# Designing an antibody Fv against ExbD

The target was the biopolymer transporter ExbD from Gammaproteobacteria.

Target sequence: PATPQPRPEKPIFLSVKTDKSLYLGEEKVAREQIGQVLDARTKGKKDTTIFFQADKGVDYGDLMDVMNTLRGAGYLKVGLVGLETVGKK

Starting Fv, each chain numbered sequentially: VH: QVQLVQSGGEVKKPGASVKVSCKASGYLDEYDIISWVRQAPGQGLEWMGWILAAAEFTKYAQKVQGRVSMTIDTHTSTANMELRSLRSDDTAVYYCAKMPLQIFFGPSGNEMDVWGQGTTVTVSS VL: DVVMTQSPLSLPVTLGQPASISCRSSQSLNFFFLSGILSWFQQRPGQSPRRLIYKDSSRHSGVPDRFSGSGSGTDFTLKISRVEAEDVGVYYCMQSLFLPYTFGGGTKVEIK

All structures here were computed, so every effect on binding is a prediction rather than a measurement.

## The light-chain loops and heavy CDR3

The first variant, light F31Y with light Y101V, was expected to bind about as well as the starting design, which remained the parent. Light Tyr31 kept its contacts with target Leu63 and Leu83 and hydrogen-bonded to the Val58 backbone, while light Phe32 took over against target Tyr60. Light Val101 gave up only a marginal touch on target Val81.

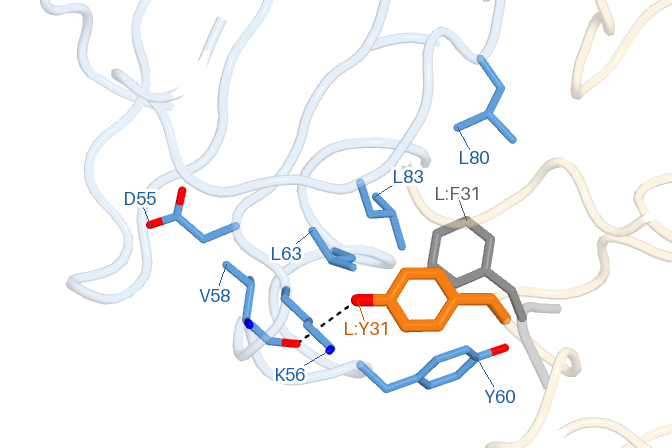
Light F31Y near target Val58, Tyr60, Leu63 and Leu83, with the old side chain gray, the new one orange and the target blue. Here and below, any dashes link polar atoms that lie close in one sampled model; a bond that most other predictions lack is treated as absent in the text.

Heavy I103D with light F32L gave what was expected to be a stronger binder, and both mutations entered the parent. Light Phe32 had only grazed target Tyr60 and Met64, whereas leucine nestled against both and against Leu63. Heavy Asp103 largely lost isoleucine's contact with target Val78. A better fit of leucine to this hydrophobic helix seemed the likelier explanation, though neither mutation was tested alone.

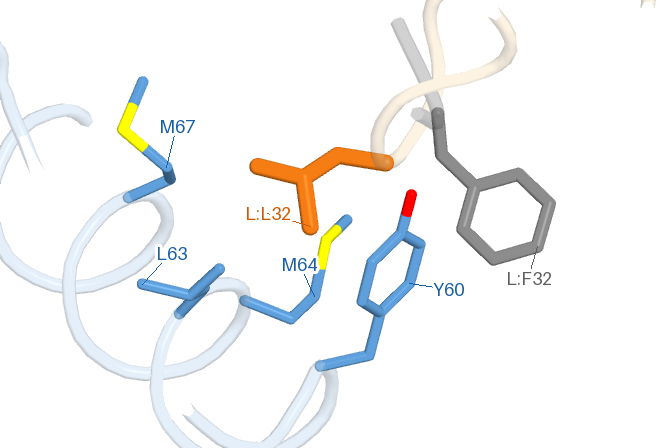
Light F32L beside target Tyr60, Leu63, Met64 and Met67.

Light N30F plus light S96L was less likely to bind, by the model, and was dropped. Despite their added bulk, light Phe30 still only skimmed target Tyr60 and light Leu96 only skimmed Leu80. Elsewhere, heavy Phe104 lost target Phe52 and light Ile37 lost Leu80, so the larger side chains may have disturbed their neighbors.

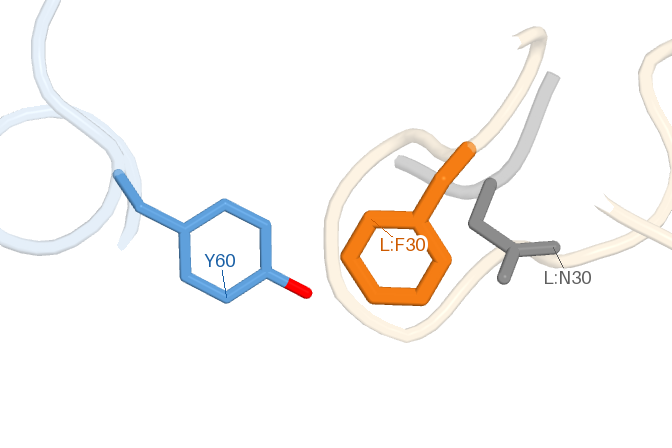
Light N30F next to target Tyr60.

Combining heavy D103R and light S96D left predicted binding about the same, and the parent stayed. Like aspartate, heavy Arg103 hardly met target Val78 and Gly79, and light Asp96 had no stable partner. The pose shifted, trading contacts at target Pro11 and Phe13 for others at Arg71, Leu80 and Val81. Charge at heavy 103 appeared to matter little.

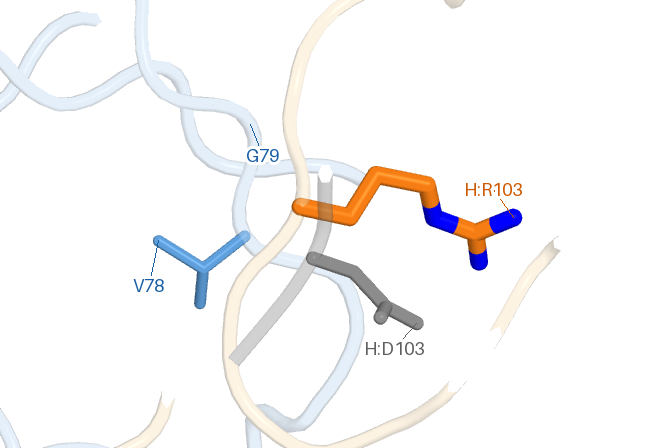
Heavy D103R near target Val78 and Gly79.

The variant with heavy Q102W and light F98M was expected to be a much weaker binder and was discarded. Heavy Trp102 retained the backbone hydrogen bond to target Leu80, and light Met98 lay against Lys56 and Leu83 as phenylalanine had. Light Phe31 lost target Phe52, but the contacts did not explain so large a drop.

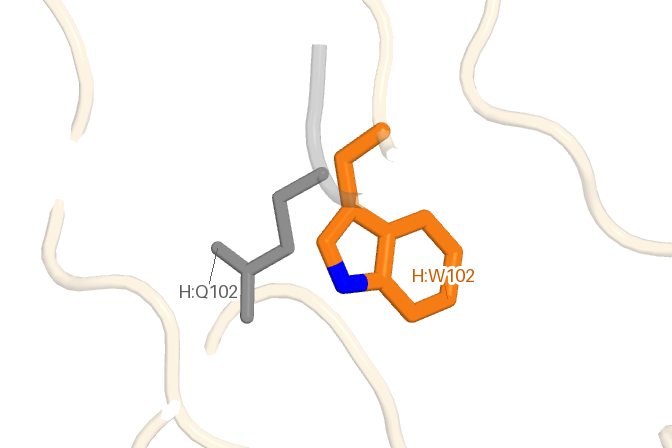
Heavy Q102W, with no target residue close enough to be drawn.

With heavy F104L and light F98E, the Fv became more likely to bind, by the model, and this was the new parent. Heavy Leu104 let go of target Met67 but kept Phe52, Val78 and Leu80, along with the backbone bond to Val78. Light Glu98 exchanged a hydrophobic contact with target Leu83 for a salt bridge to Lys56 and a hydrogen bond to Thr85. An acid plausibly suited that lysine better than a ring did, although the gain belonged to the pair.

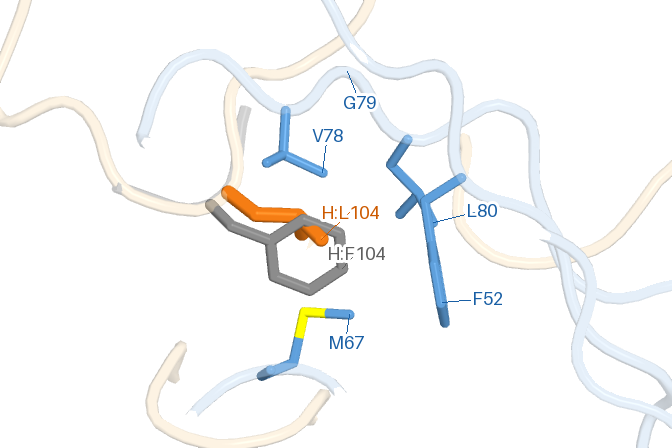
Heavy F104L among target Phe52, Met67, Val78, Gly79 and Leu80.

## Heavy CDR2 and the contacts around the target's strands

Heavy A54P and heavy F57L together made no real difference to expected binding and were not kept. Neither alanine nor proline at heavy 54 made a lasting contact. Heavy Leu57 rested against target Phe13 as phenylalanine had, suggesting that this contact did not require an aromatic ring.

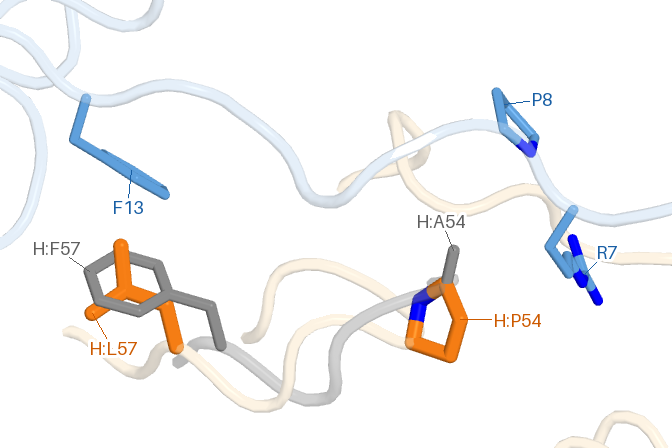
Heavy F57L and A54P near target Arg7, Pro8 and Phe13.

A weaker binder was expected from heavy L101I with light Y101W, so the parent stood. Heavy Ile101 touched the same target residues as leucine: Phe51, Gly79, Leu80 and Val81. In this parent, light Tyr101 hydrogen-bonded to the backbone of target Val81, and tryptophan did not reproduce that bond. Heavy Lys59 also slipped off Val81, making this region the likelier source of the decline.

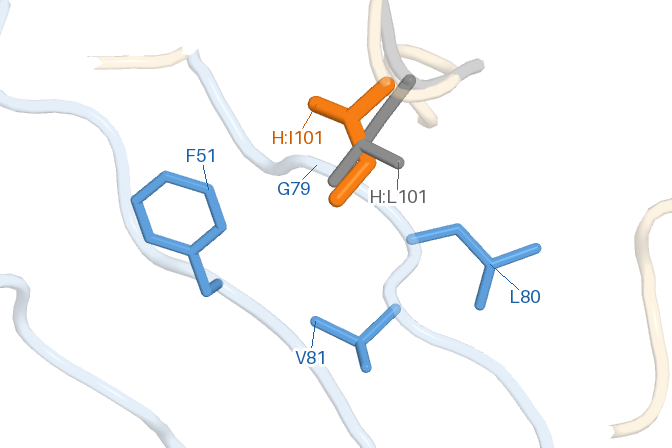
Heavy L101I against target Phe51, Gly79, Leu80 and Val81.

Light L32R with light Y101P was far less likely to bind, by the model, and was rejected. Light Leu32 had contacted target Tyr60, Leu63, Met64 and Met67 and made a backbone hydrogen bond to Tyr60. Arginine kept only the packing against Tyr60, as might be expected of a charge facing a greasy surface. Light Pro101 lost the bond to target Val81, and heavy Lys59 lost Gln53 and Val81, so both mutations may have contributed.

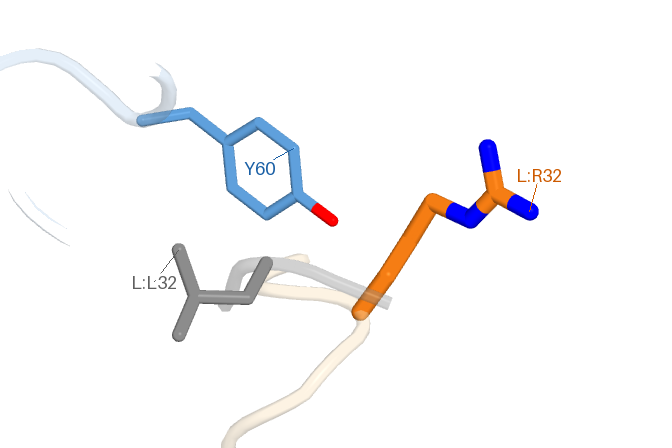
Light L32R beside target Tyr60, with the old binder laid onto the new pose.

Pairing heavy F57W with light F31V produced an expected weaker binder, which was set aside. Heavy Trp57 still met target Phe13. Light Val31, however, was apparently too short to reach target Leu63, Leu80 and Leu83, all of which phenylalanine had touched. Nearby, light Gln27 and Leu32 lost their hydrogen bonds to target Lys56 and Tyr60.

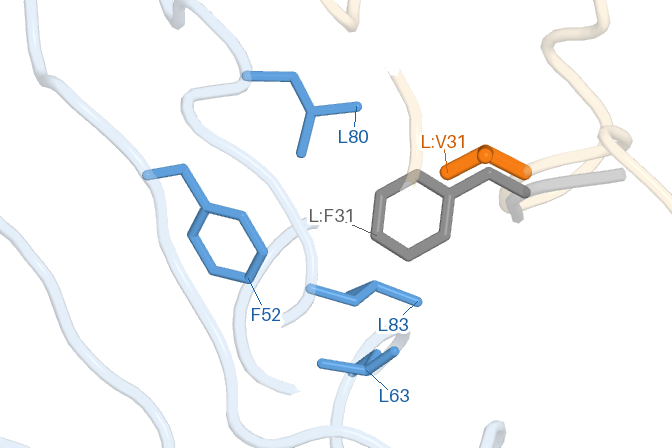
Light F31V near target Phe52, Leu63, Leu80 and Leu83.

Heavy D103G plus light Y101F was expected to be a far weaker binder and went no further. Heavy 103 stayed at the fringe of the interface, though glycine may have loosened the loop. Light Phe101 lacked the hydroxyl to bond with the target's Val81 backbone, and heavy Leu101 lost Val81 too. The earlier light Y101V had seemed harmless, but its parent had not formed that bond.

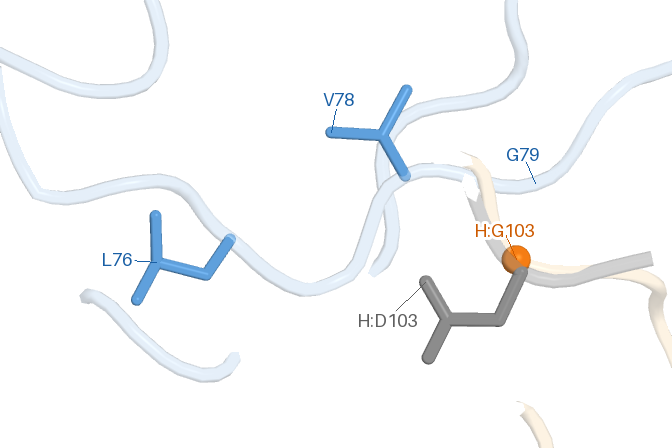
Heavy D103G near target Leu76, Val78 and Gly79.

## The heavy-chain loops and light CDR3

Heavy L28I with heavy Q102V was more likely to bind, by the model, and both were carried forward. Heavy 28 made no stable target contact before or after, and heavy Val102 preserved the backbone bond to target Leu80. The only gain was heavy Tyr31 against target Thr49. Valine favors extended backbones and might have steadied the strand pairing, but the contacts left the cause open.

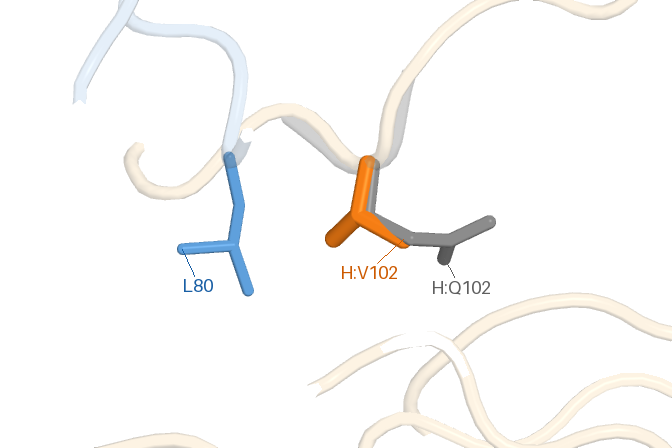
Heavy Q102V beside target Leu80.

Introducing heavy K59L and heavy L104W made the expected binding weaker, and the parent was retained. Heavy Lys59 had provided a hydrogen bond to target Gln53, a salt bridge to Glu84 and packing against Val81; leucine merely brushed Val81. Heavy Trp104 added target Phe52, but light Phe31 lost Phe52 and Leu80, and light Leu32 lost Met67. The large ring may have crowded the light chain.

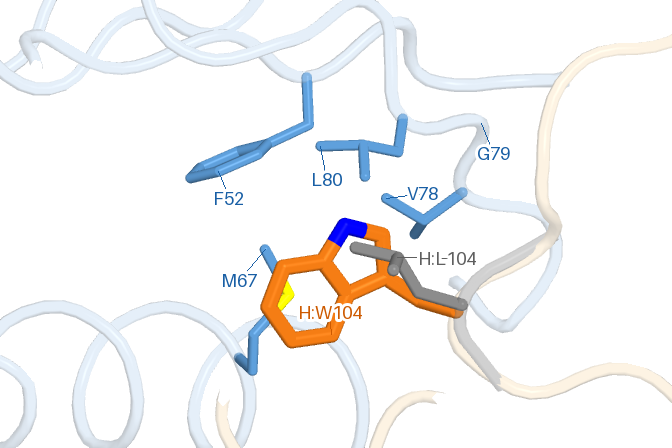
Heavy L104W among target Phe52, Met67, Val78, Gly79 and Leu80.

Heavy A54L with heavy D103E was about as likely to bind as the parent, by the model, and was not adopted. Heavy Ala54 by now touched target Pro11, and leucine extended this to Glu9 and Lys10, while heavy Tyr31 lost Pro11. Heavy Glu103 remained peripheral. Extra contact with this target loop brought no evident benefit.

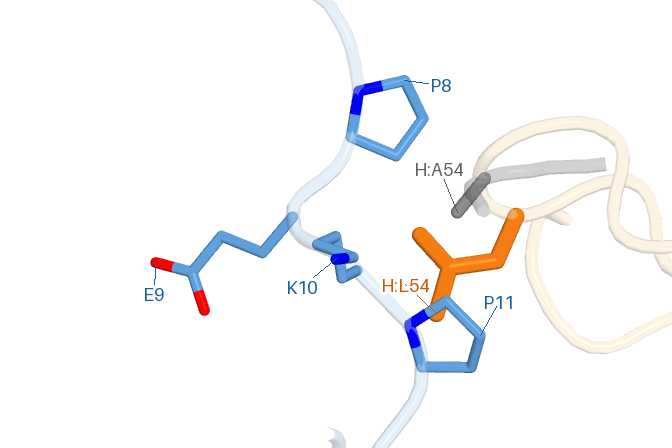
Heavy A54L along target Pro8, Glu9, Lys10 and Pro11.

Heavy L104F and light E98F, which restored the starting residues, were expected to give a weaker binder and were not kept. Light Phe98 regained target Leu83 but forfeited the Lys56 salt bridge. Heavy Phe104 added target Phe52 and Gly79, yet light Phe31 and Leu32 lost the same contacts as with tryptophan. This again suggested competition for space between the chains.

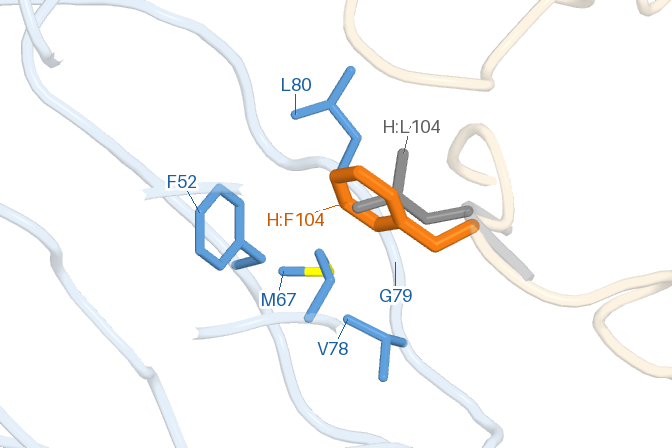
Heavy L104F among target Phe52, Met67, Val78, Gly79 and Leu80.

## What ExbD wants from a binder

The best design carried heavy L28I, Q102V, I103D and F104L with light F32L and F98E. It was expected to be a much stronger binder than the start, and its modeled interface was confident.

Final sequence: VH: QVQLVQSGGEVKKPGASVKVSCKASGYIDEYDIISWVRQAPGQGLEWMGWILAAAEFTKYAQKVQGRVSMTIDTHTSTANMELRSLRSDDTAVYYCAKMPLVDLFGPSGNEMDVWGQGTTVTVSS VL: DVVMTQSPLSLPVTLGQPASISCRSSQSLNFLFLSGILSWFQQRPGQSPRRLIYKDSSRHSGVPDRFSGSGSGTDFTLKISRVEAEDVGVYYCMQSLELPYTFGGGTKVEIK

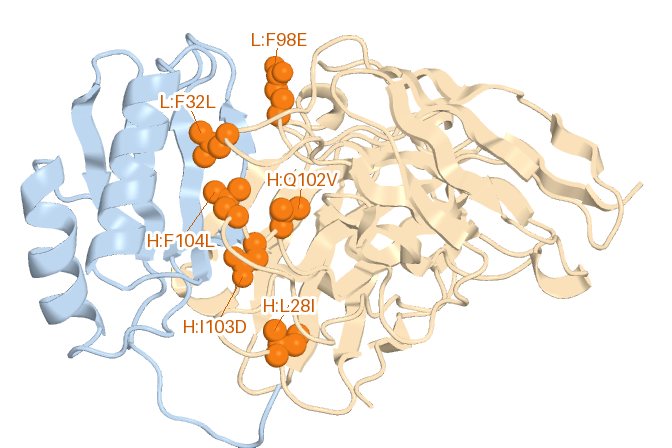
The final complex, with the target pale blue, the binder pale orange and the side chains that differ from the start as orange spheres.

The predictions favored backbone pairing with the target: heavy Leu104 with Val78, heavy Val102 with Leu80, and light Leu97 and Leu99 with Leu83.

Around that pairing they favored hydrophobic side chains of the right size. Light 31 suited an aromatic ring reaching target Leu63 and Leu83, light 32 a leucine against the Tyr60 to Met67 helix, and heavy 104 a leucine that left room for both. Heavy Leu101 covered target Phe51 and Val81, while heavy Phe105, never varied, lay against Met67, Arg71, Leu76 and Val78.

Polar groups were favored where they had partners: light Glu98 with target Lys56, heavy Lys59 with Gln53 and Glu84, and light Tyr101 with the Val81 backbone. Heavy 54 and 103 tolerated several substitutions.

Since mutations came in pairs, individual blame remained uncertain. Still, the predictions argued against a charge at light 32, a small residue at light 31, added bulk at light 30 and 96, tryptophan at heavy 102, large rings at heavy 104, glycine at heavy 103, and giving up those polar partnerships.